The target is a hydrogenase maturation protease from the Patescibacteria group.

Target sequence: MKVYIVGNPLVKVDSLPFKLLPKLRKEFPEVRFEEADPTENFIPENDSIIIDTVVGIDHVRLFTDLDEFVPFSSVSAHDYDLGLHLQLLKKLGKIISVSILGIPISIDVSGKKKVMELLHSLFNRSARNPDVSS

Starting binder: MVIEAKNIEELKEKLRKYVLDDVVKKEGLTLIEIVVESLNTPKGRYVAALVEATKGGEPKQVLVVLKEKKKDNKLAYKLYRIRFLNN

This is the structural model for those sequences.
Amino acid sequence: MKVYIVGNPLVKVDSLPFKLLPKLRKEFPEVRFEEADPTENFIPENDSIIIDTVVGIDHVRLFTDLDEFVPFSSVSAHDYDLGLHLQLLKKLGKIISVSILGIPISIDVSGKKKVMELLHSLFNRSARNPDVSS
Amino acid sequence: MVIEAKNIEELKEKLRKYVLDDVVKKEGLTLIEIVVESLNTPKGRYVAALVEATKGGEPKQVLVVLKEKKKDNKLAYKLYRIRFLNN
């Protein structure tokens, strides 16, 4: 399973996902966590998860439909519009599916727990059902 | 660089021609395909071309993105980004 941490760690409002990374690596040692800069040459793997700071949400939220994410990414704290990039890649046939785990600009202990719960749920579904073959 | 067009279909045609002349030809690419798509967002309208090509047998993919600029009741699109999409 591949998880991307997206944003600019030098921008305070955008740094929260990077601050979670040590705990994420401890909790999910089998997961490939990679820092990604969306202003660079970034093409996420299909069925990967992108952790991103999202302005305009007040709870940790999973976006499995890119069309639901795009309105929020247009007000993102990023200097690069991740939603635009992902929509273009999808429209152009470069990616099929990605999920975005949206982090509000601030979270408390409850929000950090929600991140862990959502990731556990996503990884358990993928791991427990790898042989749902046709 | 700015491309003016009457509508989105004309813009796509002009972008395709620009990409053929100013990306594929100038970079010495062997073209496989150019895919052109438009995208509307709350921040504005965009048109993008994905160039699938090779150079010296190596795969090369180039993403060219234009963003709409308001100009005197005309559709005008300005170069926004060029990216080489290497995996």
């Amino acid at each position: 399973m591949k998880v991307y941490i997206v944003g600019n760690p030098l921008v305070k409002v955008d740094s929260l996902p990077f601050k979670l990374l040590p705990k994420l690596r401890k909790e999910f040692p089998e997961v490939r966590f990679e820092e990604a800069d969306p202003t660079e040459n970034f093409i996420p793997e299909n069925d990967s998860i992108i952790i991103d700071t999202v302005v305009g949400i007040d709870h940790v939220r999973l976006f499995t439909d890119l069309d639901e994410f795009v309105p929020f990414s247009s007000v993102s704290a990023h200097d690069y519009d991740l939603g635009l990039h992902l929509q273009l890649l999808k429209k152009l046939g470069k990616i099929i599916s990605v999920s975005i785990l949206g982090i509000p600009i601030s979270i408390d202990v409850s929000g950090k727990k929600k991140v862990m719960e959502l990731l556990h749920s996503l990884f358990n579904r993928s791991a427990r059902n790898p042989d749902v073959s046709s | 660089m700015v491309i003016e067009a009457k509508n989105i279909e004309e813009l796509k045609e002009k972008l395709r021609k620009y990409v053929l002349d100013d990306v594929v030809k100038k970079e010495g690419l062997t073209l496989i395909e150019i895919v052109v798509e438009s995208l509307n967002t709350p921040k504005g309208r965009y048109v993008a071309a994905l160039v699938e090509a090779t150079k010296g047998g190596e795969p090369k993919q180039v993403l060219v993105v234009l963003k709409e600029k308001k100009k005197d009741n005309k559709l005008a699109y300005k170069l926004y980004r060029i990216r080489f999409l290497n995996n």

All structures and binding effects described here are computed, not measured.

The first mutant changes the binder's valine 65 to isoleucine and is predicted to leave binding about the same. Either side chain rests against Leu88 on a target helix, so the site appears to accept an extra carbon without rewarding it. The starting binder remains the parent sequence.

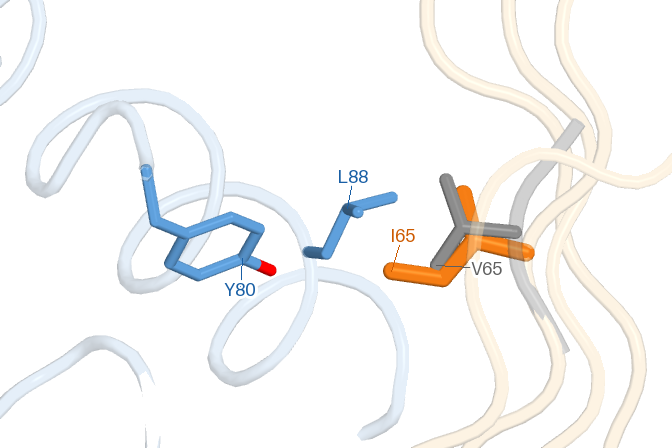
Valine 65 to isoleucine near target Tyr80 and Leu88, with the old side chain in gray, the new one in orange and target residues in blue. Here and below, any dashes link polar atoms that lie close in one sampled model; the text goes by what most predictions agree on, which may be fewer bonds.

Combining glutamate 37 to serine, proline 42 to histidine and leucine 85 to tyrosine is expected to reduce affinity sharply. In the parent sequence, Glu37 lies against target Lys91 and Leu92, Leu85 meets target Ile43, and Pro42 has no lasting contact. The mutant cannot be placed reliably on the target, and no single edit can be blamed.

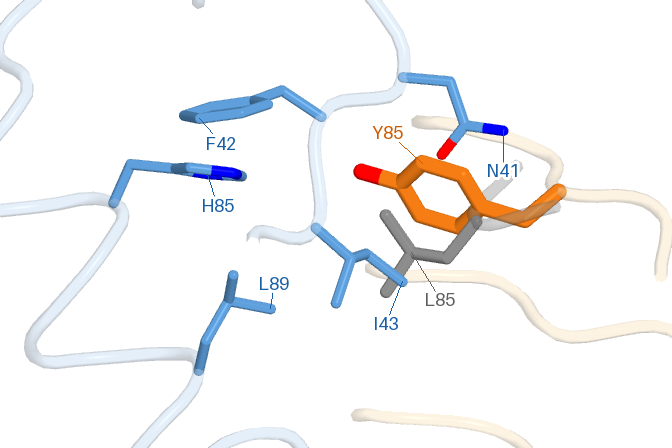
Leucine 85 to tyrosine, overlaid on the parent's pose, near target Asn41, Phe42 and Ile43.

Threonine 41 to leucine, leucine 50 to isoleucine and asparagine 87 to valine together are predicted to destabilize the complex severely. Binder Thr41 and Asn87 only graze the target, whereas Leu50 sits against target Leu92 and Lys94. Branching closer to the backbone might spoil that fit, but the mutant's pose is uncertain and the edits are not separated.

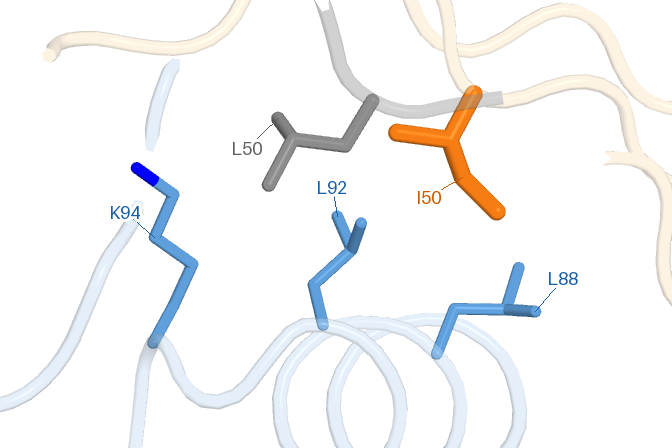
Leucine 50 to isoleucine beside target Leu88, Leu92 and Lys94.

With valine 35 to methionine, leucine 39 to phenylalanine and lysine 43 to asparagine, the modelled interface deteriorates. Beforehand, Val35 brushes target Leu92, Leu39 covers target Gln87 and Leu88, and Lys43 touches target Ser74 and forms a salt bridge with Asp81. The larger side chains may crowd the target helix, though there is no dependable pose to confirm it.

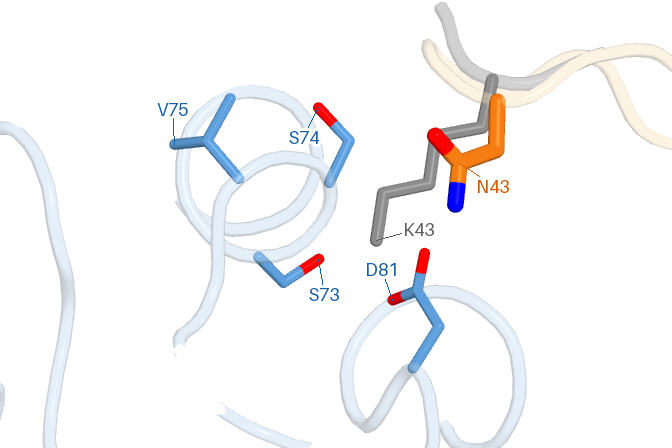
Lysine 43 to asparagine, overlaid on the parent's pose, near target Ser74 and Asp81.

Lysine 43 to glutamate alone is expected to make little difference. The side chain still touches target Ser74, but the salt bridge to target Asp81 is gone. Since even a charge reversal is tolerated, that bridge seems dispensable in this parent sequence, which stays unchanged.

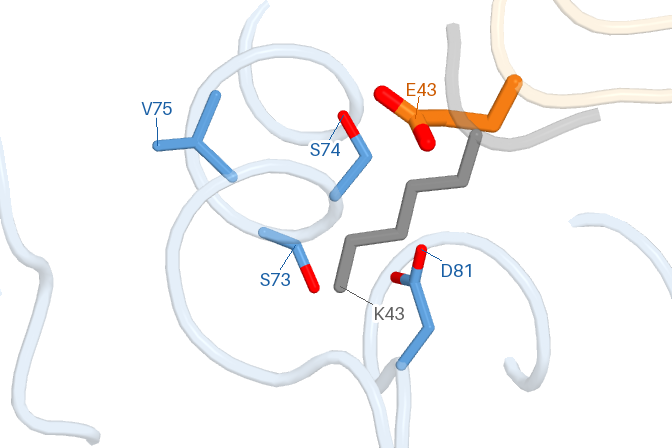
Lysine 43 to glutamate near target Ser74 and Asp81.

A mutant carrying glutamate 52 to aspartate, glutamine 61 to tyrosine and arginine 81 to leucine is predicted to diminish binding. In the parent sequence, target Lys94 hydrogen-bonds to Gln61 and lightly touches Glu52, while Arg81 leans on target Tyr80. The mutant's placement is unresolved, so either site could be responsible.

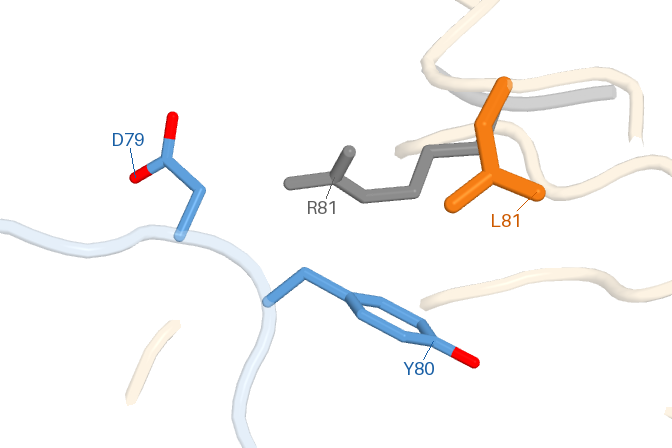
Arginine 81 to leucine beside target Asp79 and Tyr80.

Changing glutamate 37 to aspartate is expected to enhance affinity. This strand position keeps its contact with target Lys91 and gives up Leu92. Elsewhere, binder Glu52 gains a salt bridge to target Lys94, and binder Arg83 settles against target Asn41 as Asn86 loses its backbone hydrogen bond there. The shorter acid may let the sheet seat differently while keeping a negative charge near the lysine. Asp37 joins the parent sequence.

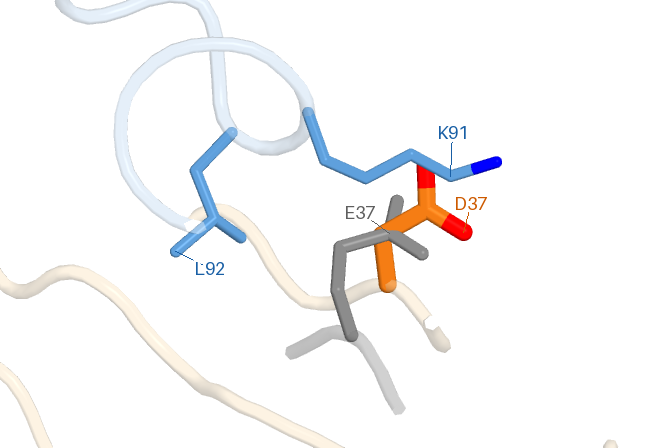
Glutamate 37 to aspartate beside target Lys91 and Leu92.

Editing the binder's tyrosine 80 to phenylalanine is predicted to boost binding. The tyrosine only skims target Asp79 and Leu84, while the phenylalanine presses against Asp79 and the target's own Tyr80. Binder Lys43 also gains a hydrogen bond to the backbone of target His78. Without its hydroxyl, the ring is probably easier to bury against this loop. Phe80 is carried forward.

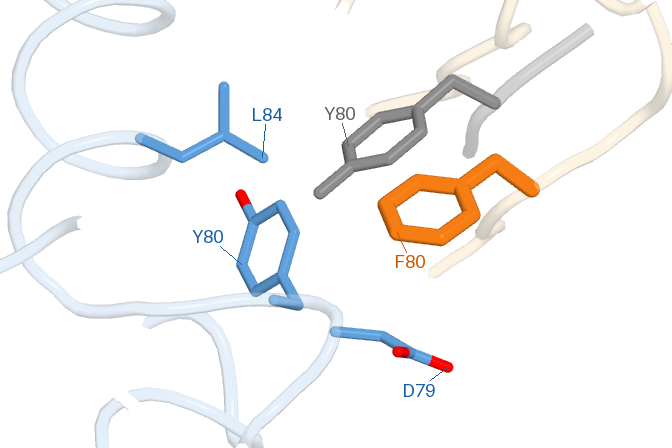
Binder tyrosine 80 to phenylalanine among target Asp79, Tyr80 and Leu84.

Leucine 20 to tyrosine leaves predicted affinity essentially unchanged. The position lies on a binder helix, and neither residue makes a persistent contact with the target. The parent sequence stays as it is.

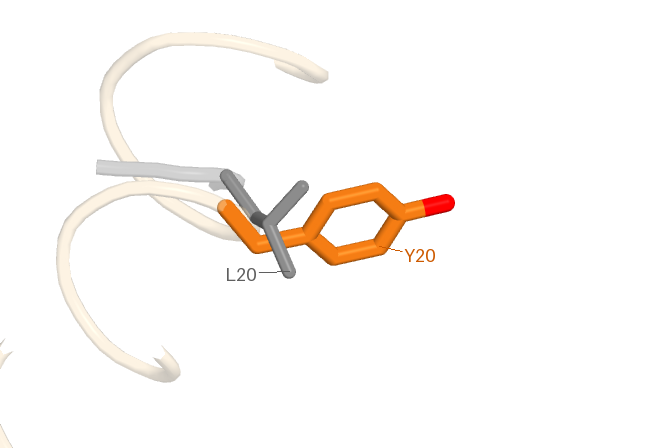
Leucine 20 to tyrosine, with no target residue close enough to show.

Arginine 83 to asparagine is expected neither to help nor to hurt. This strand residue exchanges contact with target Asn41 for a hydrogen bond to target Tyr80, apparently an even trade. The edit is not kept.

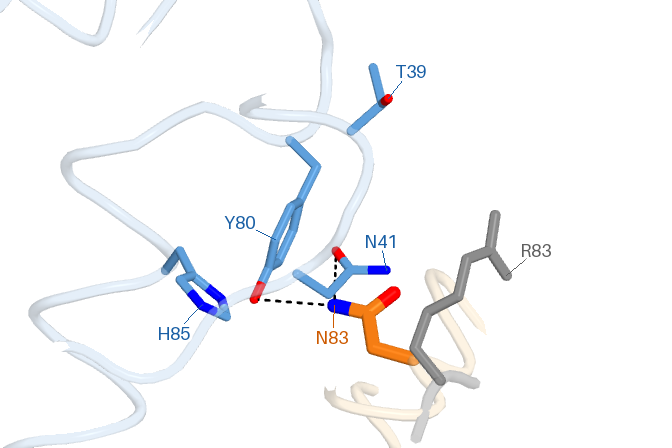
Arginine 83 to asparagine near target Asn41 and Tyr80.

Lysine 43 to tyrosine is predicted to destabilize the complex. In the current parent sequence, the lysine hydrogen-bonds to the target backbone at Ser74, Ser76 and His78 and pairs with Asp81. Tyrosine retains only the packing against Ser74. Given that glutamate is tolerated earlier, this site may prefer a flexible polar side chain to a rigid ring, or the lysine may matter more now that it has these backbone bonds.

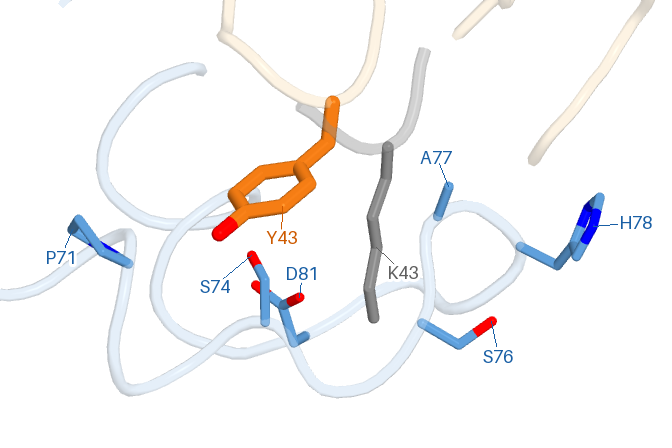
Lysine 43 to tyrosine among target Ser74, Ser76, His78 and Asp81.

Alanine 48 to tryptophan is expected to hurt badly. The alanine sits on a binder strand, just touching target Leu88 and Leu92, and the mutant has no trustworthy bound arrangement. The gap is probably too tight for an indole ring, however hydrophobic its surroundings.

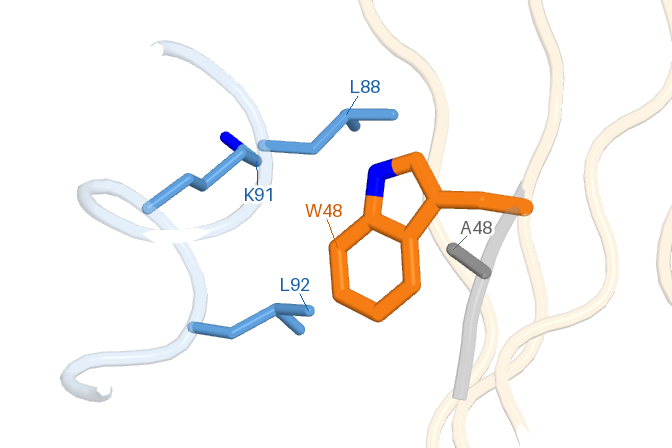
Alanine 48 to tryptophan facing target Leu88, Lys91 and Leu92.

With arginine 83 to valine, predicted binding holds steady. The side chain's contact shifts from target Asn41 to target Tyr80. Other changes seem to cancel: binder Gln61 and Asn86 regain hydrogen bonds, Lys43 switches a backbone partner from target His78 to Val70, and Leu85 leaves target Asn41. The parent sequence retains arginine.

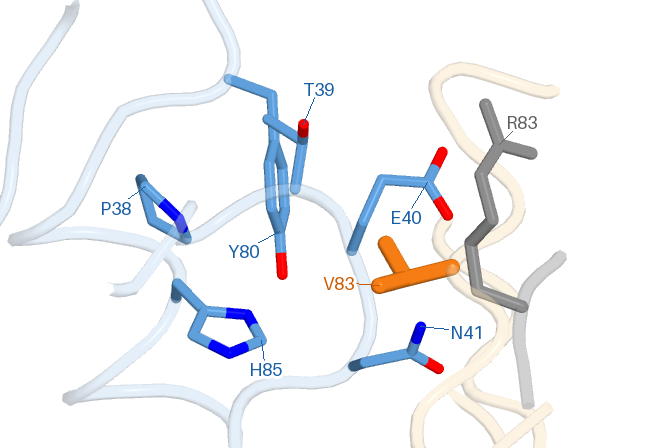
Arginine 83 to valine near target Asn41, Tyr80 and His85.

Glutamate 52 to tryptophan is predicted to diminish binding greatly. The edit removes the acid that pairs with target Lys94, and no reliable pose emerges. Lost charge, added bulk or both could account for this.

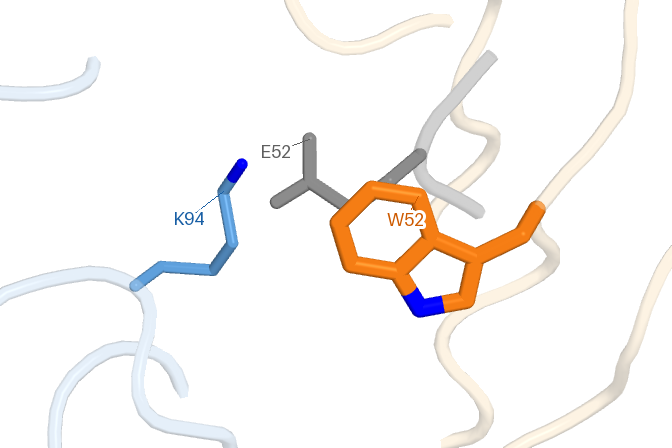
Glutamate 52 to tryptophan beside target Lys94.

Together, leucine 20 to tyrosine, arginine 83 to isoleucine and asparagine 86 to lysine are predicted to stabilize the complex. Tyr20 stays off the interface, while Ile83 keeps contact with target Asn41 and adds target Tyr80. Where Asn86 rests on target Ile43, Lys86 lies against Asn41 and makes backbone-to-backbone hydrogen bonds with both residues. Binder Glu52 also gains packing against target Lys94.

Tyr20 alone and the other edits at position 83 are neutral, so the backbone pairing, which would fasten the binder's tail to a target loop, is a plausible cause. However, no mutant isolates Lys86 or Ile83. All three edits enter the parent sequence.

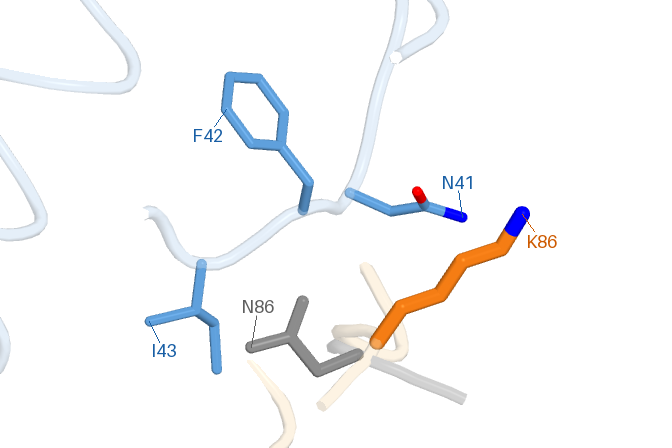
Asparagine 86 to lysine along target Asn41, Phe42 and Ile43.

Aspartate 72 to proline is expected to reduce affinity. Neither residue in this binder loop engages the target, yet binder Ile83 and Leu85 both lose contact with target Asn41. Proline's restricted backbone may shift the strand that follows.

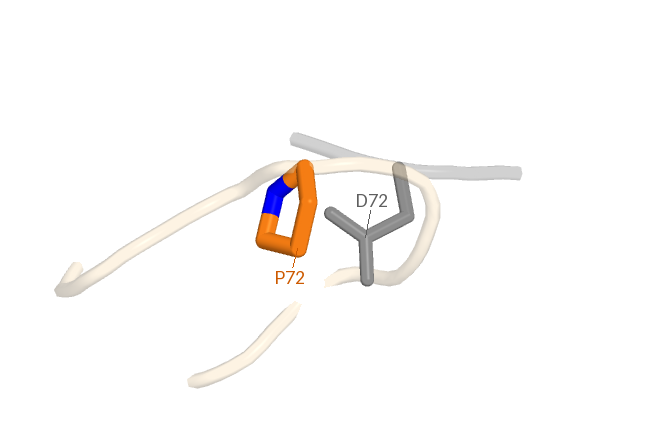
Aspartate 72 to proline, with no target residue near enough to draw.

The modelled interface deteriorates with valine 36 to methionine. Both side chains only brush target Leu92, but binder Val35 loses its contact with that leucine, and Lys43 loses its packing and hydrogen bond with target Ser74. Valine favors strands and may help by holding its neighbors in position.

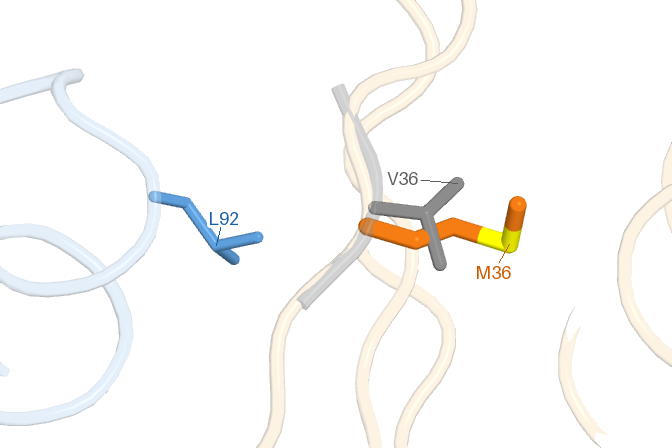
Valine 36 to methionine near target Leu92.

Phenylalanine 84 to asparagine is expected to hurt. Contact with target Asn41 is marginal either way. Binder Glu52 loses its packing against target Lys94, and Gln61 trades target Ile43 for a hydrogen bond to Lys94. The effect looks indirect, perhaps because the ring supports the binder's sheet.

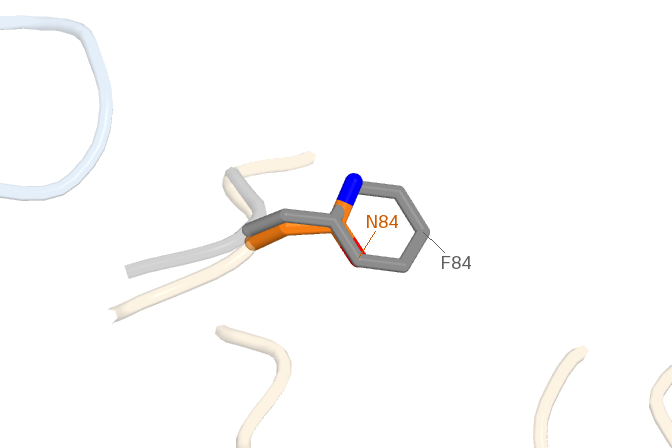
Phenylalanine 84 to asparagine, with no target residue close enough to show.

Threonine 30 to glutamate, aspartate 72 to proline and phenylalanine 84 to asparagine in combination are predicted to diminish binding. None of these positions makes substantial target contact, but binder Lys43 lets go of target Ser74, and Glu52 loses packing against target Lys94. The proline and asparagine are each unfavorable alone, and adding Glu30 does not rescue them.

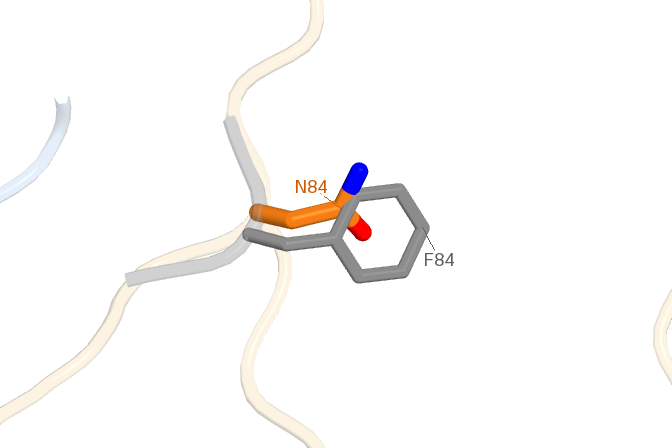
Phenylalanine 84 to asparagine in the combined mutant, with no target residue near enough to draw.

The best design carries leucine 20 to tyrosine, glutamate 37 to aspartate, tyrosine 80 to phenylalanine, arginine 83 to isoleucine and asparagine 86 to lysine. Its interface is modelled with confidence, and the edits together are expected to enhance affinity greatly over the start.

Final binder: MVIEAKNIEELKEKLRKYVYDDVVKKEGLTLIEIVVDSLNTPKGRYVAALVEATKGGEPKQVLVVLKEKKKDNKLAYKLFRIIFLKN

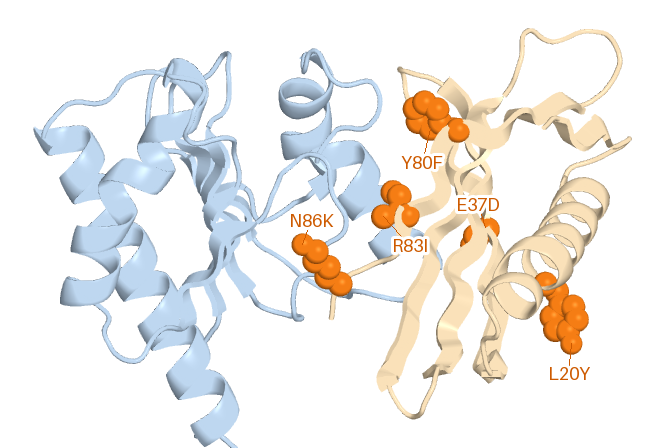
The final complex, with the target in pale blue, the binder in pale orange and side chains that differ from the start as orange spheres.

The predictions favor a binder sheet that covers the target's helical Leu84, Leu88 and Leu92 with hydrophobic side chains, here Val35, Leu39, Tyr46, Leu50 and valine or isoleucine at 65, with a small residue at 48. The target's lysines are best met by acids: a short aspartate at binder position 37 for Lys91, and glutamate at 52 for Lys94.

Around target Asp79 and Tyr80, the models favor binder Phe80, with Arg81 alongside. Binder position 83 accepts varied side chains, while 43 suits a flexible polar one, with lysine reaching target Ser74 and Asp81. At the binder's tail, the favored arrangement has Leu85 packing against target Asn41 and Ile43 and the backbone of Lys86 pairing with them.

The predictions argue against tryptophan at binder positions 48 and 52 and tyrosine at 43. They also disfavor methionine at 36, proline at 72 and asparagine at 84, positions that make little or no contact themselves but seem to support the residues that do.